The target is a bacterial winged helix-turn-helix transcriptional regulator.

Target sequence: MAVVVSTFQALADPTRLKILYALTKQTCCVRDLAILVGVSESAVSHQLRLLRDRHLVRQKRAGNVIYYSLDDGHLAVLFREAEHHADHVYQGIPDHPYFLDDTTHSPEK

Starting binder sequence: SRFRRRRMRILRIALRDAARYYGLPPEEERLILENLEPDAESMIRLGALVAERGSRKALRIVFRLFIIYVMLADEDRREARAEAAEEGGGHQ

Every structure and binding effect described here is a computed prediction, and none has been measured.

## Variant 1: R60I/F66A

Problem: Suppose R60I/F66A goes into the binder's fourth helix. The starting design has no reliable placement on the target, so neither residue has known contacts. What happens to binding?

Solution: Predicted binding decreases, and the start remains the running best. This variant cannot be placed reliably either, so contacts offer no explanation.

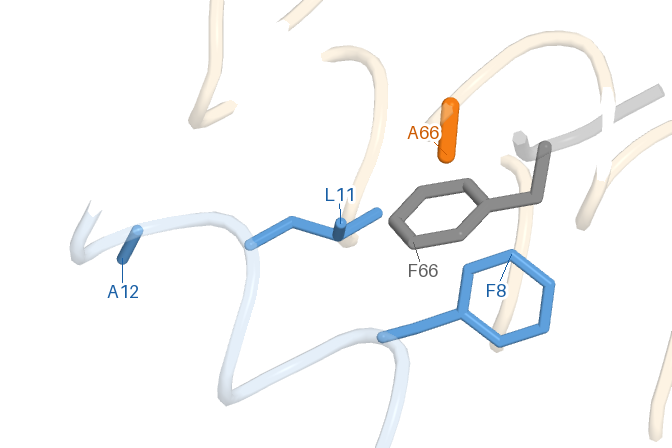
F66A is shown near target F8, L11 and A12, with the old side chain gray, the new one orange and target residues blue. Dashes in these pictures mark polar contacts in a single prediction; some don't hold up in repeat predictions, and the text doesn't count them.

## Variant 2: Y21L/F63Y

Problem: Does Y21L/F63Y, in the first and fourth helices, improve recognition of the target? The partners of both original residues are unknown.

Solution: No, predicted recognition is about the same, and the start is kept. Y63 lies against target T7, F8, L11 and L78, a largely nonpolar patch, while L21 makes no lasting contact.

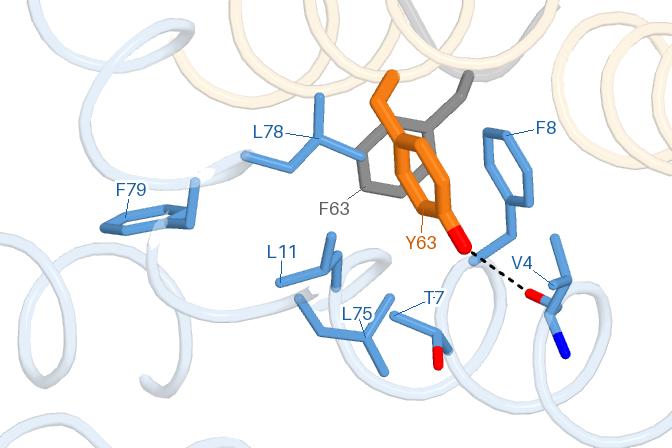
F63Y is shown with target T7, F8, L11 and L78 among its neighbors.

## Variant 3: V70T

Problem: Binder V70, in the fourth helix, has no established contacts. With V70T, would the complex be more or less stable?

Solution: About equally stable in the model, so the running best stands. Threonine resembles valine in shape but carries a hydroxyl. T70 hydrogen bonds to the backbone of target L11 and touches P14 and L17, without a net benefit here.

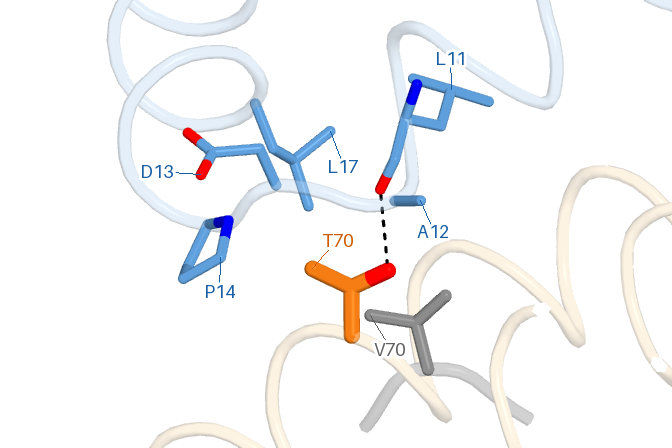
V70T is shown beside target L11, A12, D13, P14 and L17.

## Variant 4: F66V

Problem: I'm worried that F66V, which shrinks a side chain whose partners are still uncertain, might wreck binding. Should I be?

Solution: Yes, binding is predicted to worsen, and the substitution is set aside. With no dependable model of the complex, the cause is unclear.

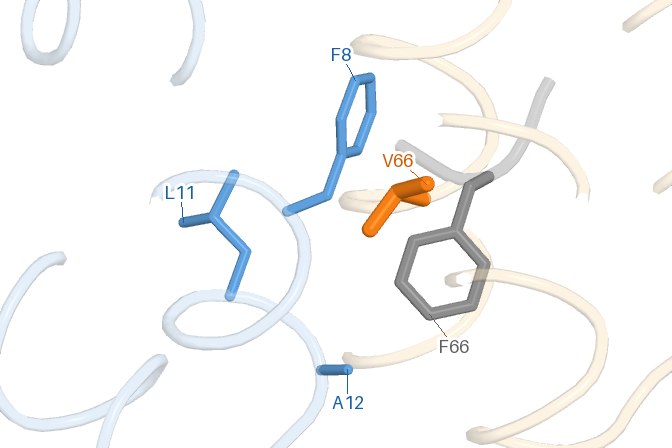
F66V is shown near target F8, L11 and A12.

## Variant 5: V70Y/D74M

Problem: How does V70Y/D74M compare with the running best? The original residues lie a turn apart on the fourth helix, with no known contacts.

Solution: It is predicted to underperform and is dropped. It adds bulk and removes a charge, but its placement is too uncertain to blame either change.

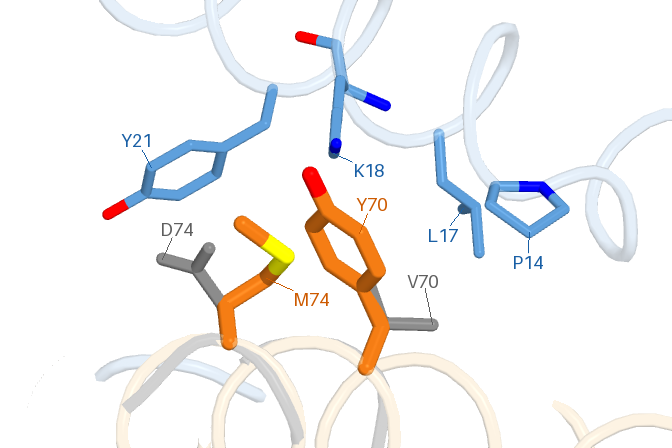
V70Y/D74M is shown near target P14, L17, K18 and Y21, with the old binder laid onto the new pose.

## Variant 6: R64I

Problem: Should I expect R64I to boost binding? R64 is another fourth-helix residue without established partners.

Solution: Yes, a boost is predicted, and this becomes the running best. The binder now has a credible placement, with I64 against target E81, A82 and H85. A compact nonpolar side chain probably fits this helical surface better than a long, charged arginine.

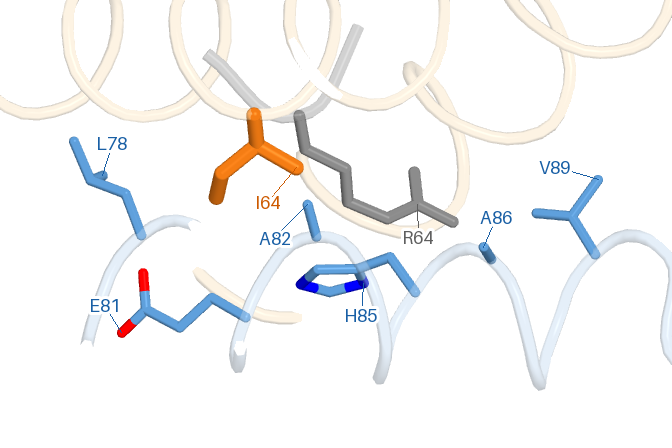
R64I is shown with target E81, A82 and H85 among its neighbors.

## Variant 7: F66V/V70T

Problem: Suppose F66V/V70T is added. Binder F66 now rests on target F8, L11 and A12, and V70 on L17. What happens to binding?

Solution: Predicted binding increases, and both substitutions carry forward. V66 keeps F8 and L11. T70 hydrogen bonds to the L11 backbone and contacts A12, D13, P14 and L17. Binder I44 also reaches target Q9, and L59 reaches F8.

Neither substitution helped the starting design alone, so their value may depend on each other or on I64.

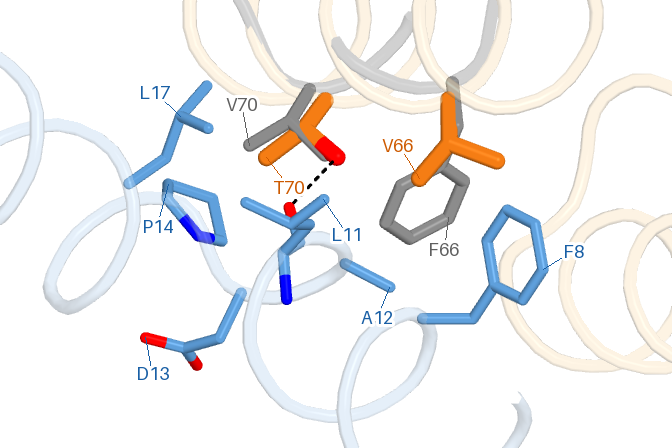
F66V/V70T is shown with target F8, L11, A12, D13, P14 and L17.

## Variant 8: G90S

Problem: Binder G90 sits in the terminal loop, with no persistent target contact. Does G90S improve recognition?

Solution: No, predicted recognition is essentially unaffected, and glycine stays. Serine finds no partner either, which probably explains the indifference.

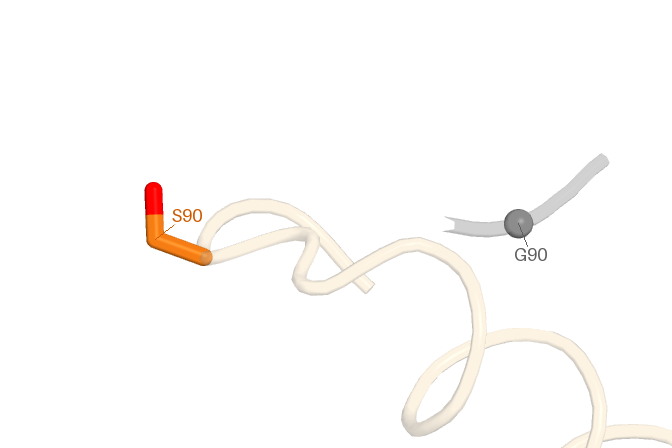
G90S is shown with the old binder laid onto the new pose and no target residue close enough to draw.

## Variant 9: I13L/M71F

Problem: Binder I13, in the first helix, touches target V89, and M71, in the fourth, touches F99. Would I13L/M71F make the complex more or less stable?

Solution: More stable, by prediction, making this the running best. L13 retains V89, while F71 keeps F99 and adds target L17 and Y21. Binder I68 also meets A82. The aromatic ring may fill this hydrophobic region more fully, though the pairing prevents crediting it alone.

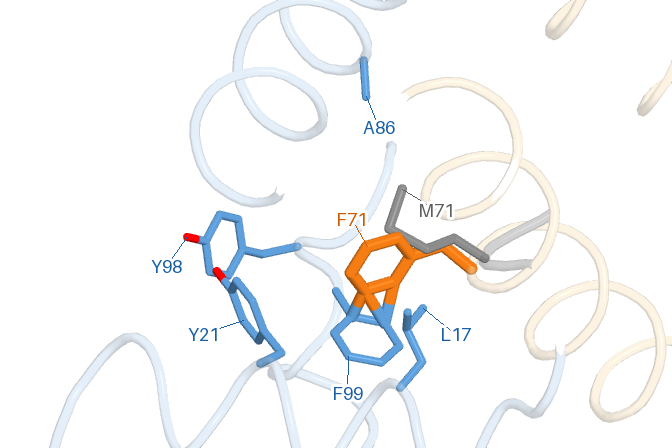
M71F is shown with target L17, Y21 and F99 among its neighbors.

## Variant 10: F63M/A85E

Problem: Should I worry about F63M/A85E? Binder F63 nestles among target V4, T7, F8, L11 and L78, while A85, farther along the fourth helix, has no regular partner.

Solution: Yes, binding is predicted to worsen greatly, and the pair is rejected. M63 retains only F8 and L78, E85 stays unengaged, and binder E52 loses target M1. Flexible methionine probably covers this patch less well than a broad ring, although A85E could contribute.

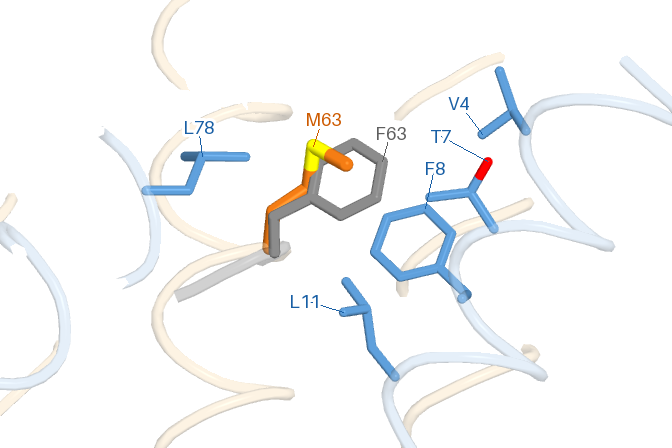
F63M is shown with target V4, T7, F8, L11 and L78.

## Variant 11: D17E/G47I

Problem: Evaluate D17E/G47I against the running best. Binder D17, in the first helix, hydrogen bonds to target H85 and H88. G47, in the third, only grazes F8.

Solution: It is predicted to underperform badly and is discarded. E17 still touches H88 but hydrogen bonds only to H85. I47 presses on F8, and binder F71 gains K18. However, binder I44, A51 and E52 lose target Q9, V4 and M1, respectively.

The longer acid may fit the histidines poorly, or isoleucine may push the third helix away, or both.

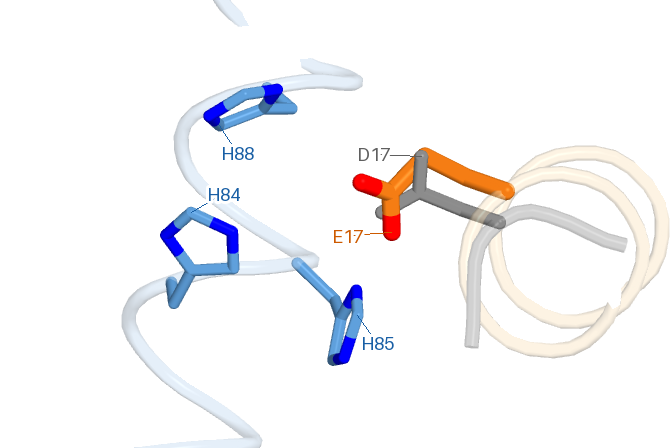
D17E is shown with target H84, H85 and H88.

## Variant 12: R77E

Problem: Should I expect a boost from R77E, a charge reversal at a fourth-helix position with no stable target contact?

Solution: No, expect little change in predicted binding, so R77 stays. E77 also lacks a partner, and binder E52 loses target M1 at no evident cost.

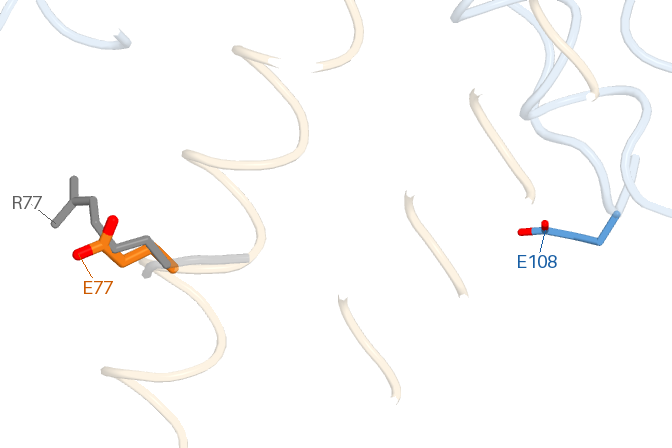
R77E is shown with target E108.

## Variant 13: V62A

Problem: Suppose V62A is introduced in the fourth helix, where binder V62 leans on target F8. What happens to binding?

Solution: Predicted binding increases, giving a new running best. A62 still touches F8, so the contacts do not explain the gain. The smaller residue may leave more room for the ring, and alanine also favors helices more than valine does.

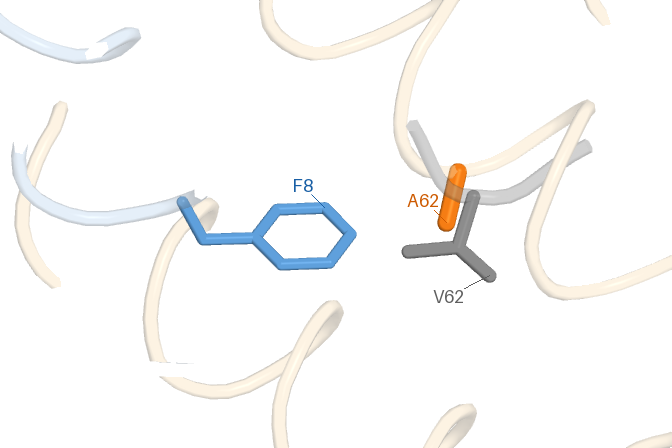
V62A is shown beside target F8.

## Variant 14: Q92H

Problem: Does Q92H improve recognition? Q92 ends the binder chain and has no consistent hold on the target.

Solution: No, predicted recognition is about level, and Q92 is retained. H92 is similarly unengaged. Binder I64 loses its contact with target H85, apparently without much consequence.

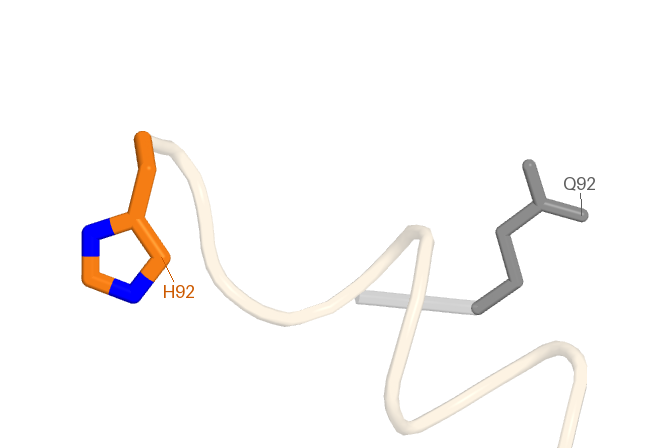
Q92H is shown with the old binder laid onto the new pose and no target residue near enough to draw.

## Variant 15: I44M/E79H

Problem: Binder I44, in the third helix, contacts target Q9 and A12, while E79, in the fourth, just brushes Y98. Would I44M/E79H make the complex more or less stable?

Solution: Much less stable in the prediction, so neither is kept. M44 holds Q9 and A12 and adds F8, H79 has no lasting partner, and binder Y22 gains a hydrogen bond to target H85. These contacts do not account for the decline, which shows that extra contacts need not mean a better fit.

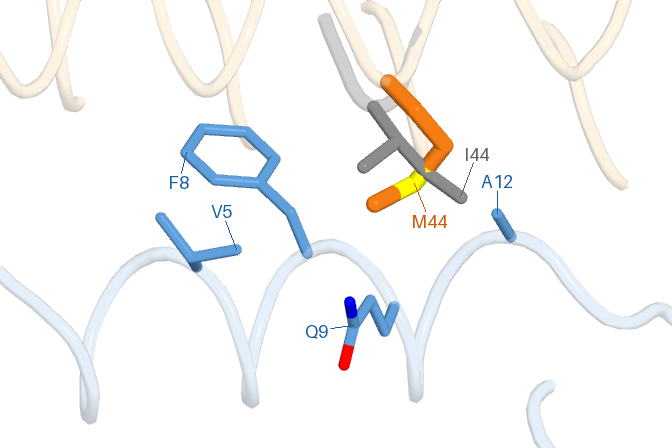
I44M is shown with target V5, F8, Q9 and A12.

## Variant 16: T70V

Problem: I'm worried about T70V. Binder T70 hydrogen bonds to the backbone of target L11 and touches A12, D13, P14 and L17. Should I be?

Solution: Yes, binding is predicted to worsen sharply, and threonine stays. V70 touches only L17, and the binder shifts. Binder I44, A51 and I67 lose target Q9, V4 and L11, respectively.

Because these side chains are so alike in size, the hydroxyl probably anchors the arrangement. It made no difference in the starting design, so its benefit seems to need the surrounding fit.

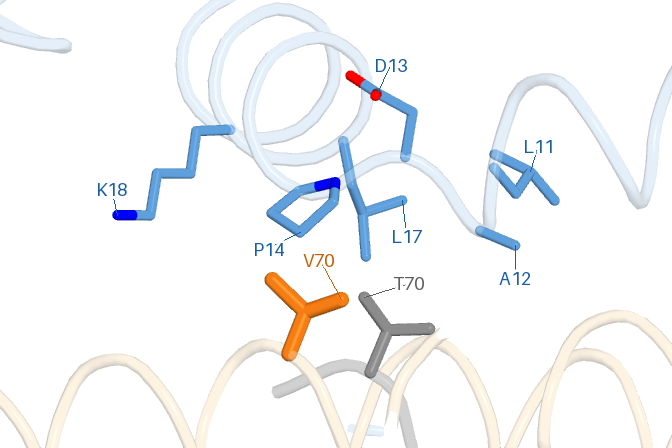
T70V is shown with target L11, A12, D13, P14, L17 and K18.

## Variant 17: E27D/E28D

Problem: How does E27D/E28D compare with the running best? Both glutamates are in the binder's second helix, and neither engages the target.

Solution: It is predicted to roughly match, and is not adopted. The aspartates preserve the charge and also stay clear of the target, so the interface probably changes little.

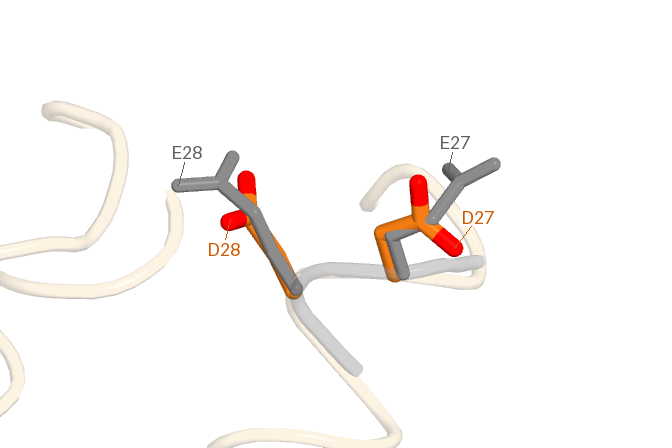
E27D/E28D is shown with no target residue close enough to draw.

## Variant 18: E86R/Q92H

Problem: Should I expect E86R/Q92H to boost binding? Both positions are near the binder's C terminus, without steady target partners.

Solution: No, predicted binding is much the same, and the running best holds. Neither new residue engages the target, suggesting that this end contributes little.

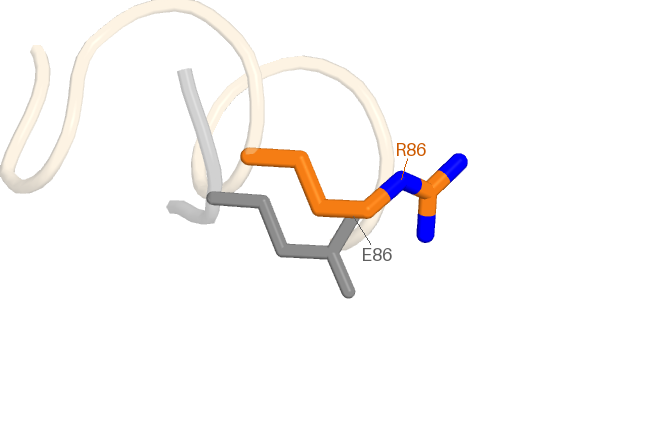
E86R is shown with no target residue in drawing range.

## Variant 19: E28D/R77E

Problem: Suppose E28D/R77E is introduced. Binder E28 has no target partner, while R77 now sits near the like-charged target K18. What happens to binding?

Solution: Predicted binding stays about where it was, and the pair is left out. Neither new residue makes a lasting contact. Removing the potential repulsion brings no clear gain, perhaps because these flexible side chains can avoid each other.

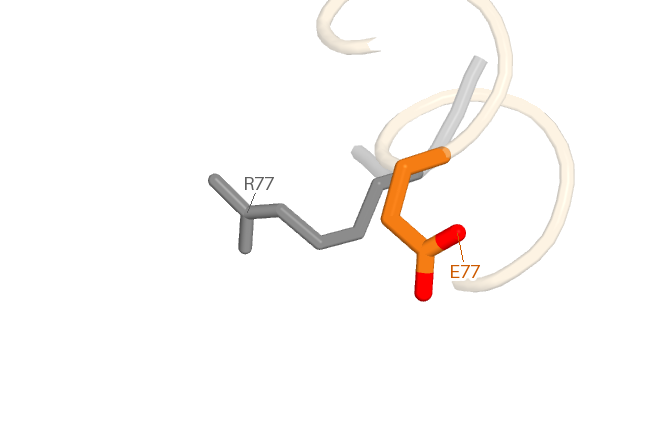
R77E is shown with no target residue close enough to draw.

## What the target favors

The overall best is variant 13, which carries I13L/V62A/R64I/F66V/V70T/M71F. It is predicted to bind far better than the start, with a confidently modelled interface.

Final binder sequence: SRFRRRRMRILRLALRDAARYYGLPPEEERLILENLEPDAESMIRLGALVAERGSRKALRIAFILVIIYTFLADEDRREARAEAAEEGGGHQ

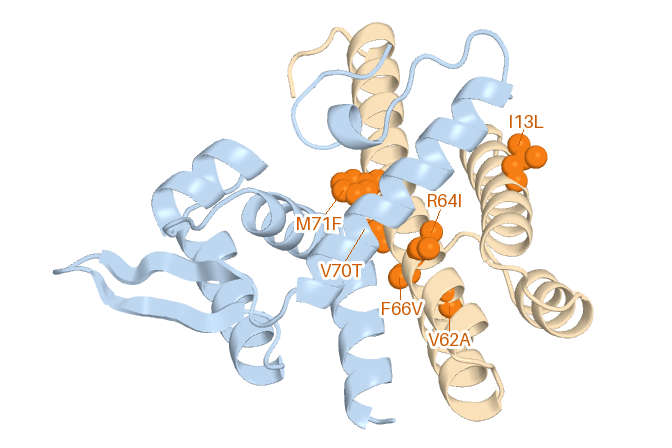
The final complex is shown with the target pale blue, the binder pale orange and the side chains that differ from the start as orange spheres.

The predictions favor a largely nonpolar face on the binder's fourth helix. Around target F8 and L11, that means aromatic F63 flanked by L59, a small A62, V66 and I67. Isoleucine is preferred to arginine at binder position 64, against target E81, A82 and H85. F71, adopted together with L13, covers target L17, Y21 and F79 in the final model. The third helix adds I44 against Q9 and A12, and A51 against V4.

The best-supported polar feature is binder T70, whose hydroxyl meets the target L11 backbone. The model also has binder D17 hydrogen bonding to H85 and H88, Y22 hydrogen bonding to E81, and salt bridges from R60 to E81 and from D74 to K18, though none of these was tested alone.

The predictions argue against losing the hydroxyl at position 70. They also disfavor F63M/A85E, D17E/G47I and I44M/E79H, with the blame unresolved within each pair. The substitutions tried at binder positions 27, 28, 77, 86, 90 and 92 make little predicted difference.